# A nanobody against a Fido domain protein

Our target was a Fido domain-containing protein from Methanothrix thermoacetophila, or possibly one domain of it: MTRYKITAEMIIEIHDLLGPDLEIQGIRDKGTLDYLVERINKERDVFKRAAWALYLADQHPFWDGQKRTAFYLADMILRADGSTYMKSKIRSYRC

We started from this 119-residue nanobody: QVQLAETGGGLVQPGGARTLSCAASESDVPISVMGWYRQAPGKPRELVAEILRAGYTIYGDSLKGRFTISRDNAANTVNLQMNNLAPEDTALYYCNAKLFLRDGDEEYWGQGTQVTVSS

Predicted structure:
């Protein structure tokens, strides 16, 4: 069981659930995805973990849909931490 | 428009167990994520658990493995099995549903069901 541990499979499902916007589906670079998962899971600070999740958008592990996937993953990390988080902080990371 | 109906709340003794259920009304688009949040008096609402359509689960860090979420996609229901309940689990528990749409996301909440843990 991985409460704060993120898996590649979880990220892939989030990406698949965003499917109506995808023009090309699937993983472009599994190695990059696995690397990002490792970095997120090693980081202890919740805001830095969320920042690593947002970095997914720049690294393009998928053919399409990186930004929505990255945003949802970062939001999920903050919600799972058990602290209150306003969506406005996630929007500031997007800029 | 998705409507959510929670059941299963009530009074329970410390160490006890309880199952919450939430039924979602039928929608044209499959519900992407279902979950449970809770809010105790004077505290912010916090994630308890959520479950994606394929069954992947996320739990709030404070639960220490005592809760289990499951969903039945055909019935549009989500359940929360709560074990070894303690007074700090006393809260109003809300069902939540998220739909991922092309134009953005939609989020729906139930009215909440109260769980009270007292000795």
């Amino acid at each position: 069981m991985t409460r704060y541990k993120i898996t590649a499979e979880m990220i892939i499902e989030i990406h698949d659930l965003l499917g109506p916007d995808l023009e090309i589906q699937g993983i472009r670079d599994k190695g990059t995805l696995d690397y990002l998962v490792e970095r997120i899971n090693k980081e202890r600070d919740v805001f830095k973990r969320a920042a690593w999740a947002l970095y997914l958008a720049d690294q393009h592990p998928f053919w399409d849909g990186q930004k929505r996937t990255a945003f949802y993953l970062a939001d999920m990390i903050l919600r799972a931490d058990g602290s209150t988080y306003m969506k406005s902080k996630i929007r500031s990371y997007r800029c | 428009q998705v409507q959510l109906a929670e059941t299963g709340g009530g009074l329970v003794q410390p160490g006890g167990a309880r199952t919450l259920s939430c039924a979602a009304s039928e929608s044209d688009v499959p519900i992407s994520v279902m979950g449970w949040y809770r809010q105790a008096p004077g505290k912010p609402r916090e994630l308890v658990a959520e479950i994606l359509r394929a069954g992947y689960t996320i739990y709030g860090d404070s639960l220490k493995g005592r809760f289990t979420i499951s969903r039945d996609n055909a019935a549009n229901t989500v359940n929360l099995q709560m074990n070894n309940l303690a007074p700090e689990d006393t809260a109003l528990y809300y069902c939540n549903a998220k739909l991922f749409l092309r134009d953005g996301d939609e989020e729906y909440w139930g009215q909440g069901t109260q769980v009270t843990v007292s000795s």

The site was mostly helical. Target E9, M10, E13, L17 and L18 met the binder's three recognition loops, the CDRs, while a second stretch, including target R68, Y72, M76, R79 and A80, met CDR2, CDR3 and the framework.

Nothing you'll see was made or tested; structures and binding effects alike were computed. I'll number residues sequentially along each chain, without an antibody scheme. Changes are always in the binder, and each candidate was built from, and compared with, the parent sequence, our best design at that moment.

## Along the helix bearing target E13 and L17

Let's begin with S32I. The sequence containing it was predicted to bind the target much more loosely. Binder S32, in CDR1, had rested against target L17, and isoleucine might seem a natural partner for leucine. But the model could no longer place the binder reliably, so I can only infer a shortage of room.

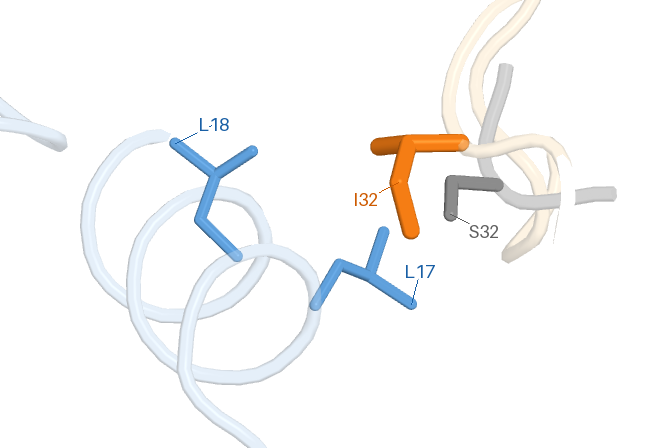
S32I near target L17 and L18, with the old side chain gray, the new one orange and target residues blue. The close-ups each come from a single predicted structure, whose polar contacts are dashed; the text follows the consensus of the predictions, so the two can differ.

If I had to sum up the prediction for Y56K in a word, it'd be worse. In CDR2, binder Y56 had lain across target E9, M10 and E13. Lysine offered those glutamates an opposite charge, yet no dependable complex emerged. Perhaps a long, flexible chain was a poor substitute for the ring.

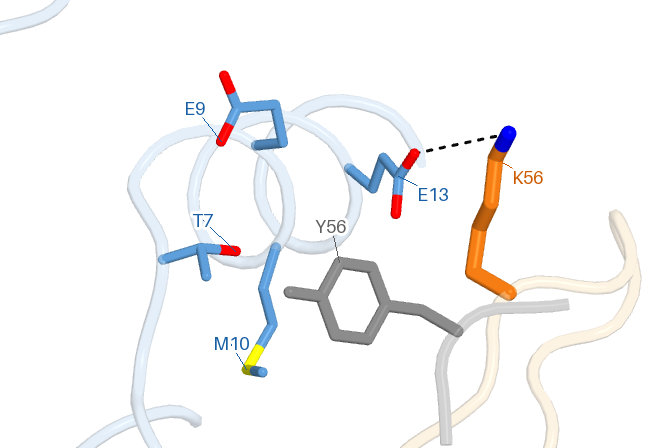
Y56K with target T7, E9, M10 and E13.

The Y56L variant was predicted to bind far less avidly than the parent sequence. Its position on the target was uncertain too. Leucine could in principle have covered target M10, but it had no polar group to offer the neighboring glutamates.

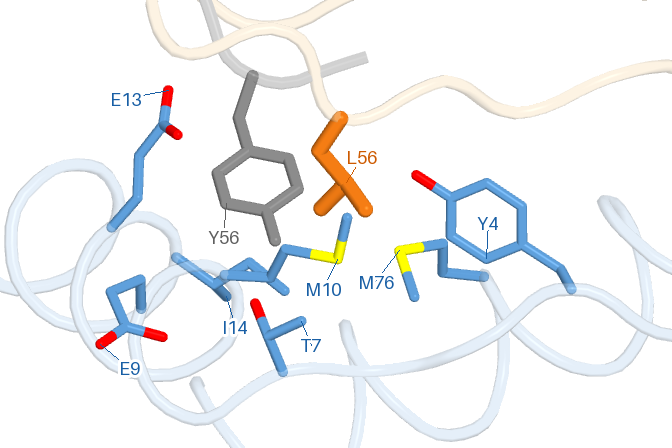
Y56L with target residues including E9, M10 and E13.

With L52F, predicted engagement of the target waned sharply. Binder L52, also in CDR2, had nestled against target E13 and L17. Phenylalanine kept the hydrophobic character but gave no trustworthy arrangement, which suggested that size and shape mattered here.

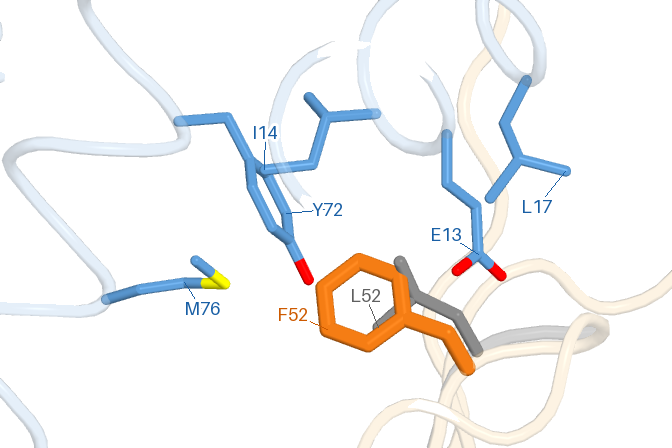
L52F with target E13, I14, L17, Y72 and M76.

The sequence containing S32T was expected to bind much more loosely. Threonine kept the hydroxyl and added just a methyl group beside target L17, yet the binder found no settled position. Like isoleucine, it branches right next to the backbone, and I suspect that this spot could not accommodate the branch.

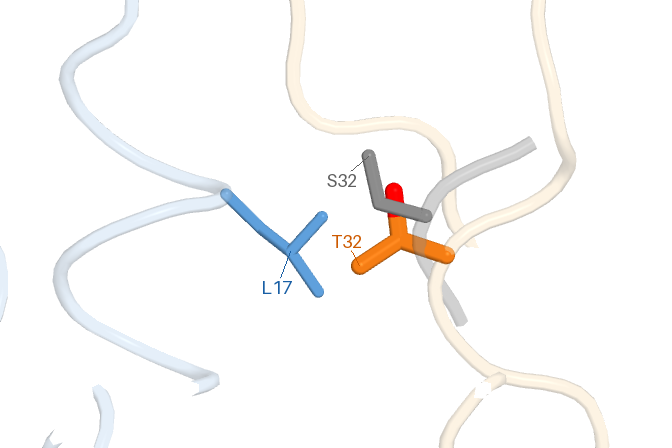
S32T beside target L17.

## The charged contacts and their neighbors

My verdict on the prediction for L52E+R102G+D105S would be much worse. Binder L52 had met target E13 and L17, while in CDR3, R102 had touched target D21 and D105 had formed a salt bridge with target R68. No reliable complex remained. An acid beside target E13 and the removal of a salt-bridge partner were both plausible costs, but I couldn't separate the three changes.

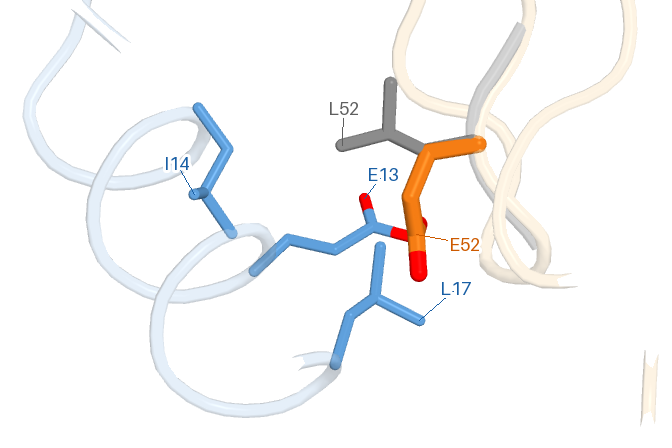
L52E near target E13, I14 and L17, with the variant laid onto the parent's pose.

The E50K variant was expected to bind far less avidly. Binder E50, in CDR2, had made a hydrogen bond to target Y72 and a salt bridge with target R79. The model couldn't settle the lysine version, presumably because reversing the charge turned attraction to that arginine into repulsion.

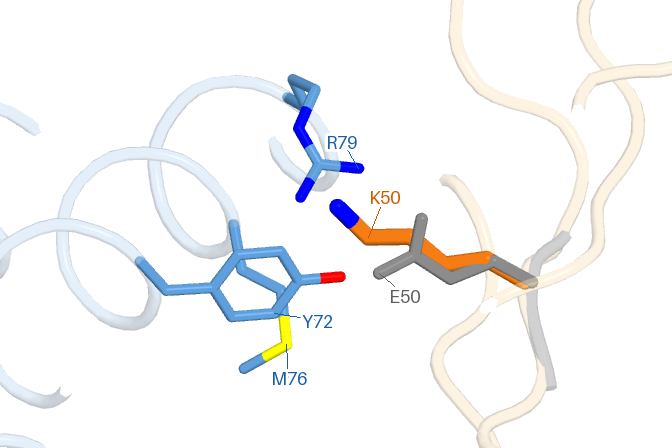
E50K near target Y72, M76 and R79, with the variant laid onto the parent's pose.

With E50K+L52E+Y56V, computed engagement fell steeply, and the binding arrangement was unresolved. This candidate altered the partner of target R79 along with two residues lying against the target E13 helix. Since E50K alone had already fared so poorly, we learned little about the other two.

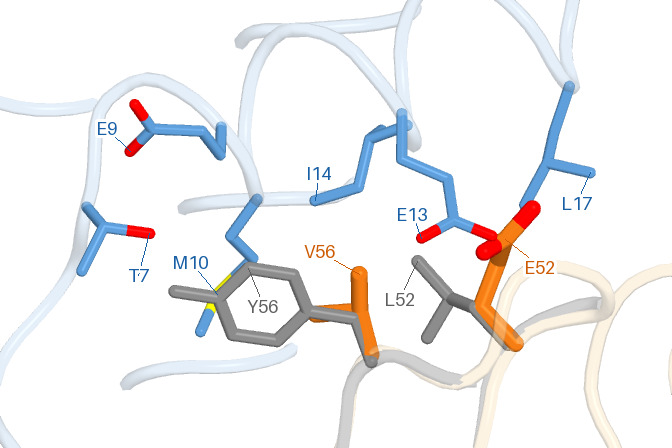
Y56V and L52E near target E9, M10, E13 and L17, with the variant laid onto the parent's pose.

The sequence containing R53A+F100Y+R102Y was predicted to bind much more loosely. Binder R53 had hydrogen-bonded to target E13 through its backbone, F100 had sat among target L17, L18 and Y72, and R102 had met target D21. Alanine could in principle keep a backbone bond, but without a credible structure I couldn't assign the loss to any one change.

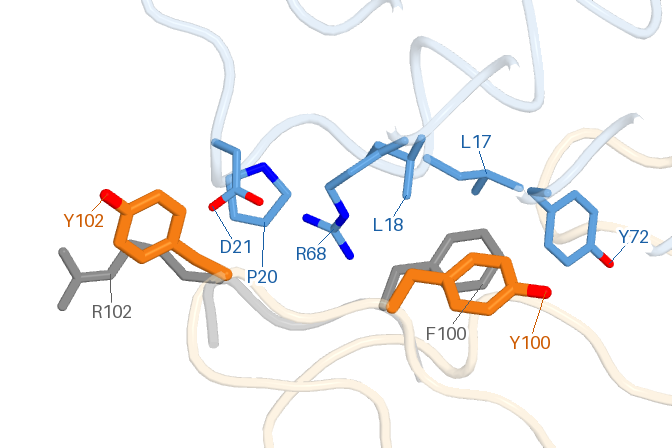
F100Y and R102Y near target L17, L18, D21 and Y72, with the variant laid onto the parent's pose.

## CDR2 and the rim of the site

In a word, the prediction for T57S+Y59V+E107F was better. In CDR2, binder T57 had only grazed target M10, whereas S57 made a backbone hydrogen bond to target Y4. Binder Y59 had brushed target A80, and V59 brushed both that residue and target Y4. In CDR3, E107 had skimmed target K87, and F107 held no lasting contact.

Nearby, binder I58 and D61 gained close contact with target A80, and D61 gained a hydrogen bond to the backbone of target Y4. Smaller side chains may have let this edge approach the target's N-terminal loop, though this candidate alone couldn't apportion the credit. All three changes went into the new parent sequence.

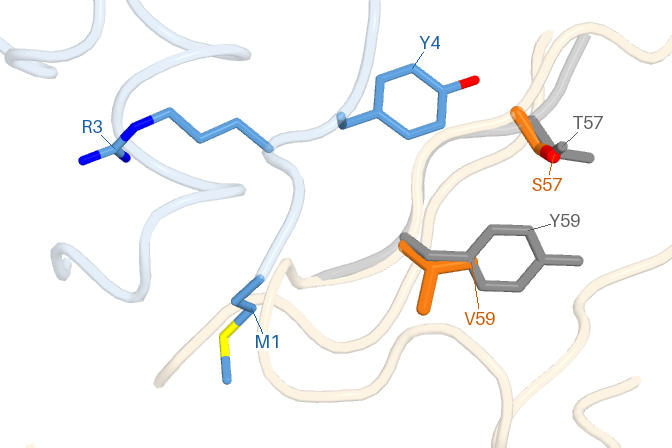
Y59V and T57S with target M1, R3 and Y4.

The L52Y+S57W+F100L variant was predicted to bind far less avidly than that new parent. It put large rings where binder L52 had met target E13 and L17 and where S57 had met target Y4, and it removed the ring facing target L17, L18 and Y72. The model found no convincing fit. Crowding and lost hydrophobic contact could both have contributed.

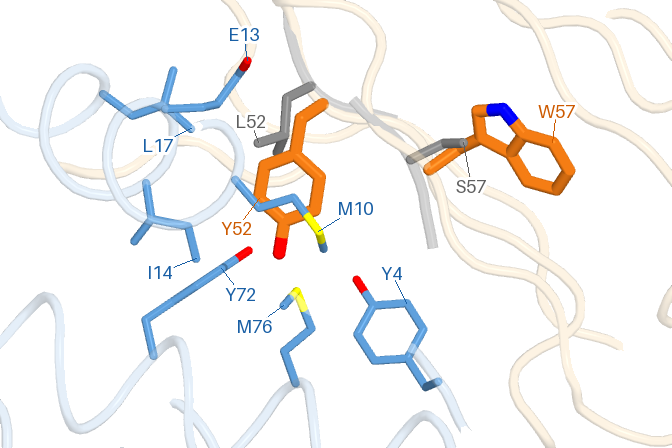
L52Y and S57W with target residues including Y4, E13, L17 and Y72.

With S57I, predicted engagement dropped heavily, leaving no reliable placement. The bond from binder S57 to target Y4 had involved the backbone, but a bulky, branched side chain could still have kept the two chains from drawing close enough to form it.

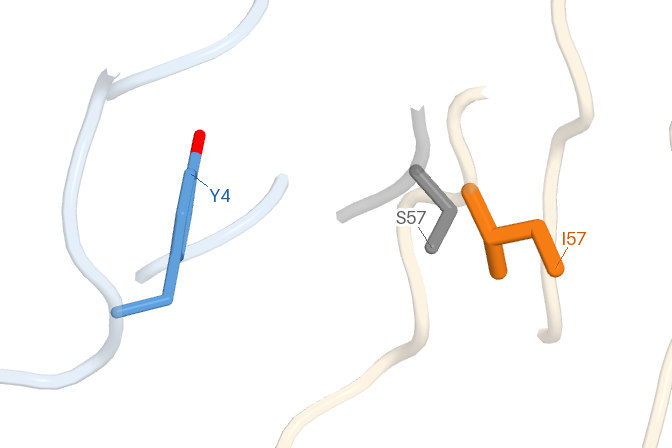
S57I beside target Y4.

The sequence containing A54R was expected to bind more loosely. Like the alanine, this CDR2 arginine lay against target E13 and made a backbone hydrogen bond to it, and it even added a salt bridge with target D16. But binder S32 lost contact with target L17, and framework P44 with target T84. Reaching the new partner may have shifted the binder at the expense of its overall fit.

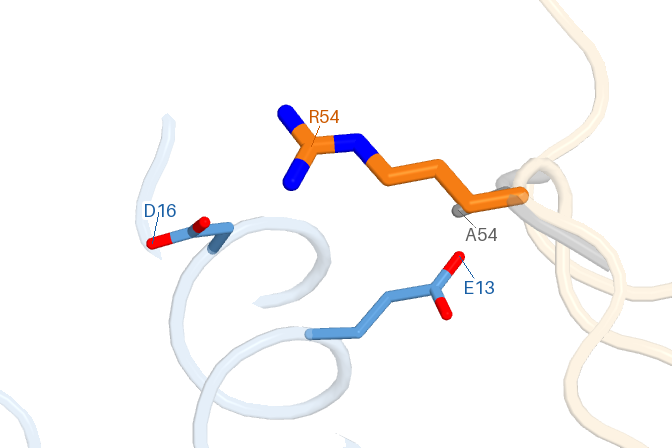
A54R with target E13 and D16.

I'd sum up the prediction for I58N as much worse. Binder I58 had fitted among target Y4, M76 and A80, and with asparagine the complex became uncertain. A polar amide was probably ill suited to that largely nonpolar patch.

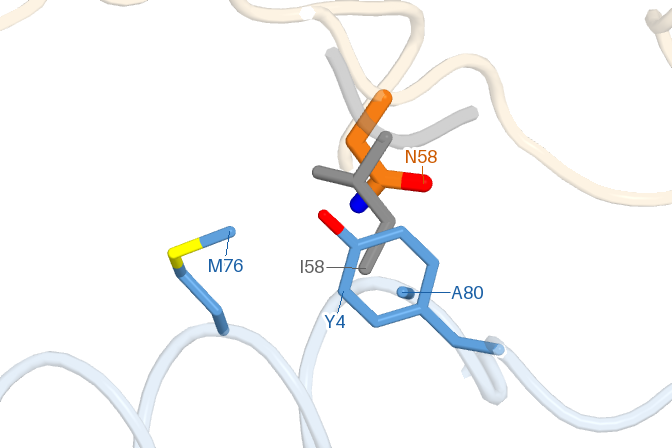
I58N with target Y4, M76 and A80.

The S57T variant was predicted to bind less avidly than the parent sequence. Restoring threonine kept the backbone bond to target Y4, but binder I58 lost contact with target A80, as did P44 with target T84. This reversal isolated a benefit of serine in the earlier triple change. Together with S57I, it suggested that added bulk here disturbed the surrounding fit.

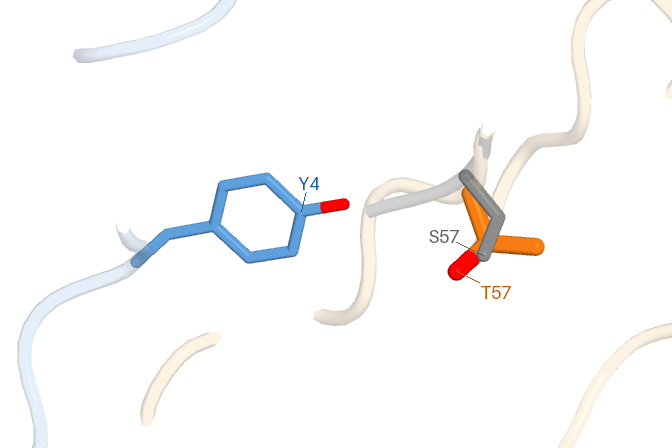
S57T beside target Y4.

## Around the binder's aromatic residues

With F100Y, computed engagement waned sharply, and the binder lacked a dependable position. The ring of binder F100 had been bedded against target L17, L18 and Y72. Tyrosine added only a hydroxyl, which may have found neither space nor a hydrogen-bond partner there.

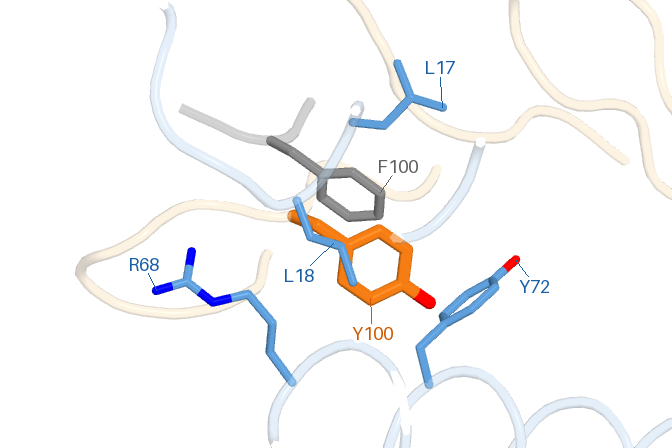
F100Y with target L17, L18, R68 and Y72.

The sequence containing R53T+I58Y+F100N was predicted to bind much more loosely. Binder R53 had by now been touching target L17 as well as bonding to target E13, while I58 and F100 had each occupied a hydrophobic patch. No clear complex emerged. Disturbing both patches was a plausible cause, though no single change could be blamed.

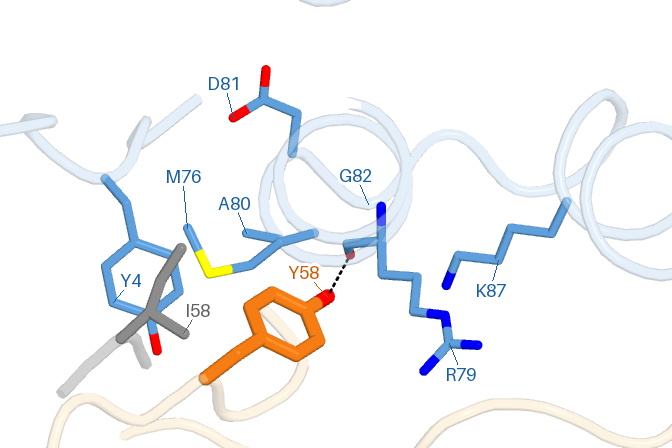
I58Y with target residues including Y4, M76, R79 and A80.

If I had to sum up the prediction for Y56N, it'd be much better. In the parent sequence, binder Y56 had leaned on target E9 and E13. Asparagine touched target E9 and M10 and made a hydrogen bond to target E13. Recall that lysine and leucine had fared poorly here, albeit in the starting design. My inference is that a short, neutral amide could bond to the glutamate at close range, which leucine could not do and lysine was perhaps too long to do. This candidate became the parent sequence.

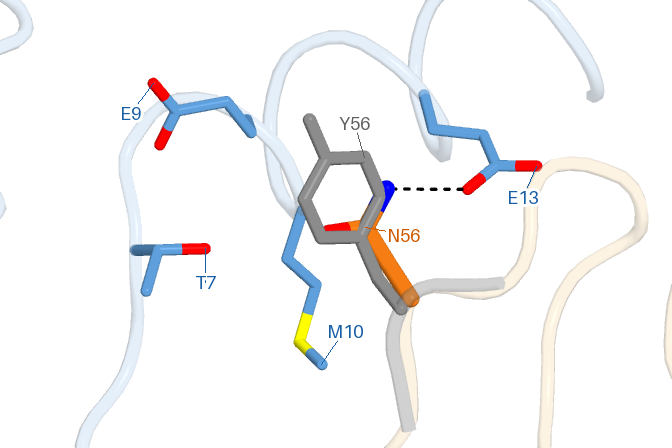
Y56N with target T7, E9, M10 and E13.

The K98F+R102Y+F107L variant was expected to bind far less avidly. In CDR3, binder K98 had hydrogen-bonded to target Y72 while sitting close to the like charge of target R79; F98 removed that clash of charges but merely rested against target Y72. Binder Y102 still touched target D21, without the salt bridge that R102 had made in the parent. Binder position 107 traded a glancing contact with target R94 for one with target I90.

Elsewhere, binder L52 gained contact with target I14, and N56 gained a backbone hydrogen bond to target E13. The lost polar bonds may have outweighed these gains, but the changes weren't tested separately.

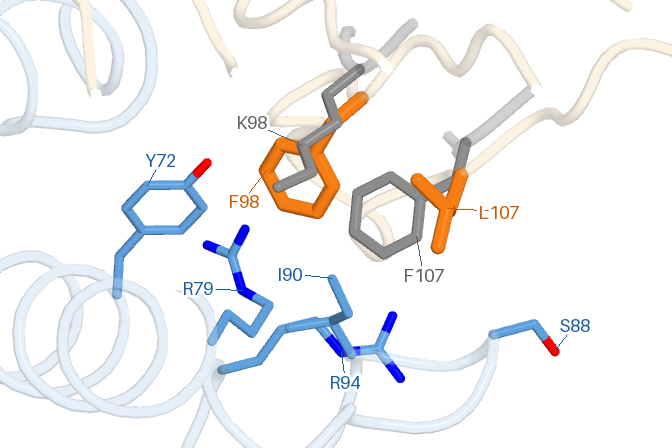
F107L and K98F with target Y72, R79, S88, I90 and R94.

## What this target wants from a binder

The best design carried Y56N+T57S+Y59V+E107F. It was predicted to bind far better than the start, with moderate confidence in the modelled interface.

Here is its sequence: QVQLAETGGGLVQPGGARTLSCAASESDVPISVMGWYRQAPGKPRELVAEILRAGNSIVGDSLKGRFTISRDNAANTVNLQMNNLAPEDTALYYCNAKLFLRDGDEFYWGQGTQVTVSS

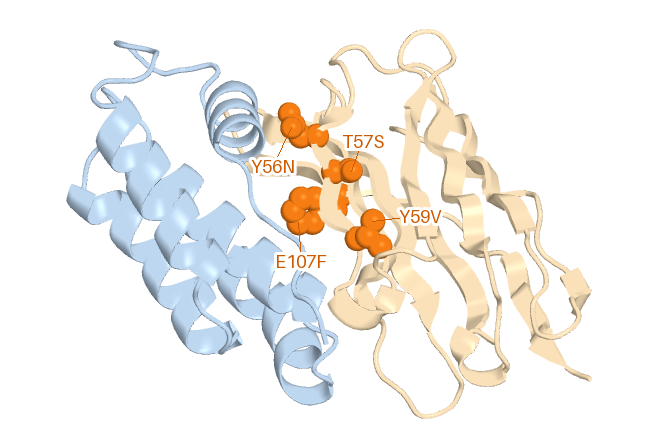
The whole final complex, with the target pale blue, the binder pale orange and side chains that differ from the start as orange spheres.

So what did the predictions favor? They favored closely fitted hydrophobic side chains: binder L52 against target E13 and L17, I58 among target Y4, M76 and A80, and F100 among target L17, L18 and Y72. Around these they favored small residues at binder positions 32, 54 and 57, and a short, neutral hydrogen-bonding side chain at 56, facing target E13.

They also favored an acid at binder position 50, paired with target R79. The best design had further salt bridges from binder D61, R102 and D105 to target R3, D21 and R68, respectively, and a hydrogen bond from binder K98 to target Y72. Their individual worth was never isolated, nor was that of V59 or F107.

The predictions argued against branching at binder positions 32 and 57, a ring at 52, polar groups at 58 and 100, and a positive charge at 50. They also warned against reaching for an extra salt bridge when it came at the cost of the surrounding fit.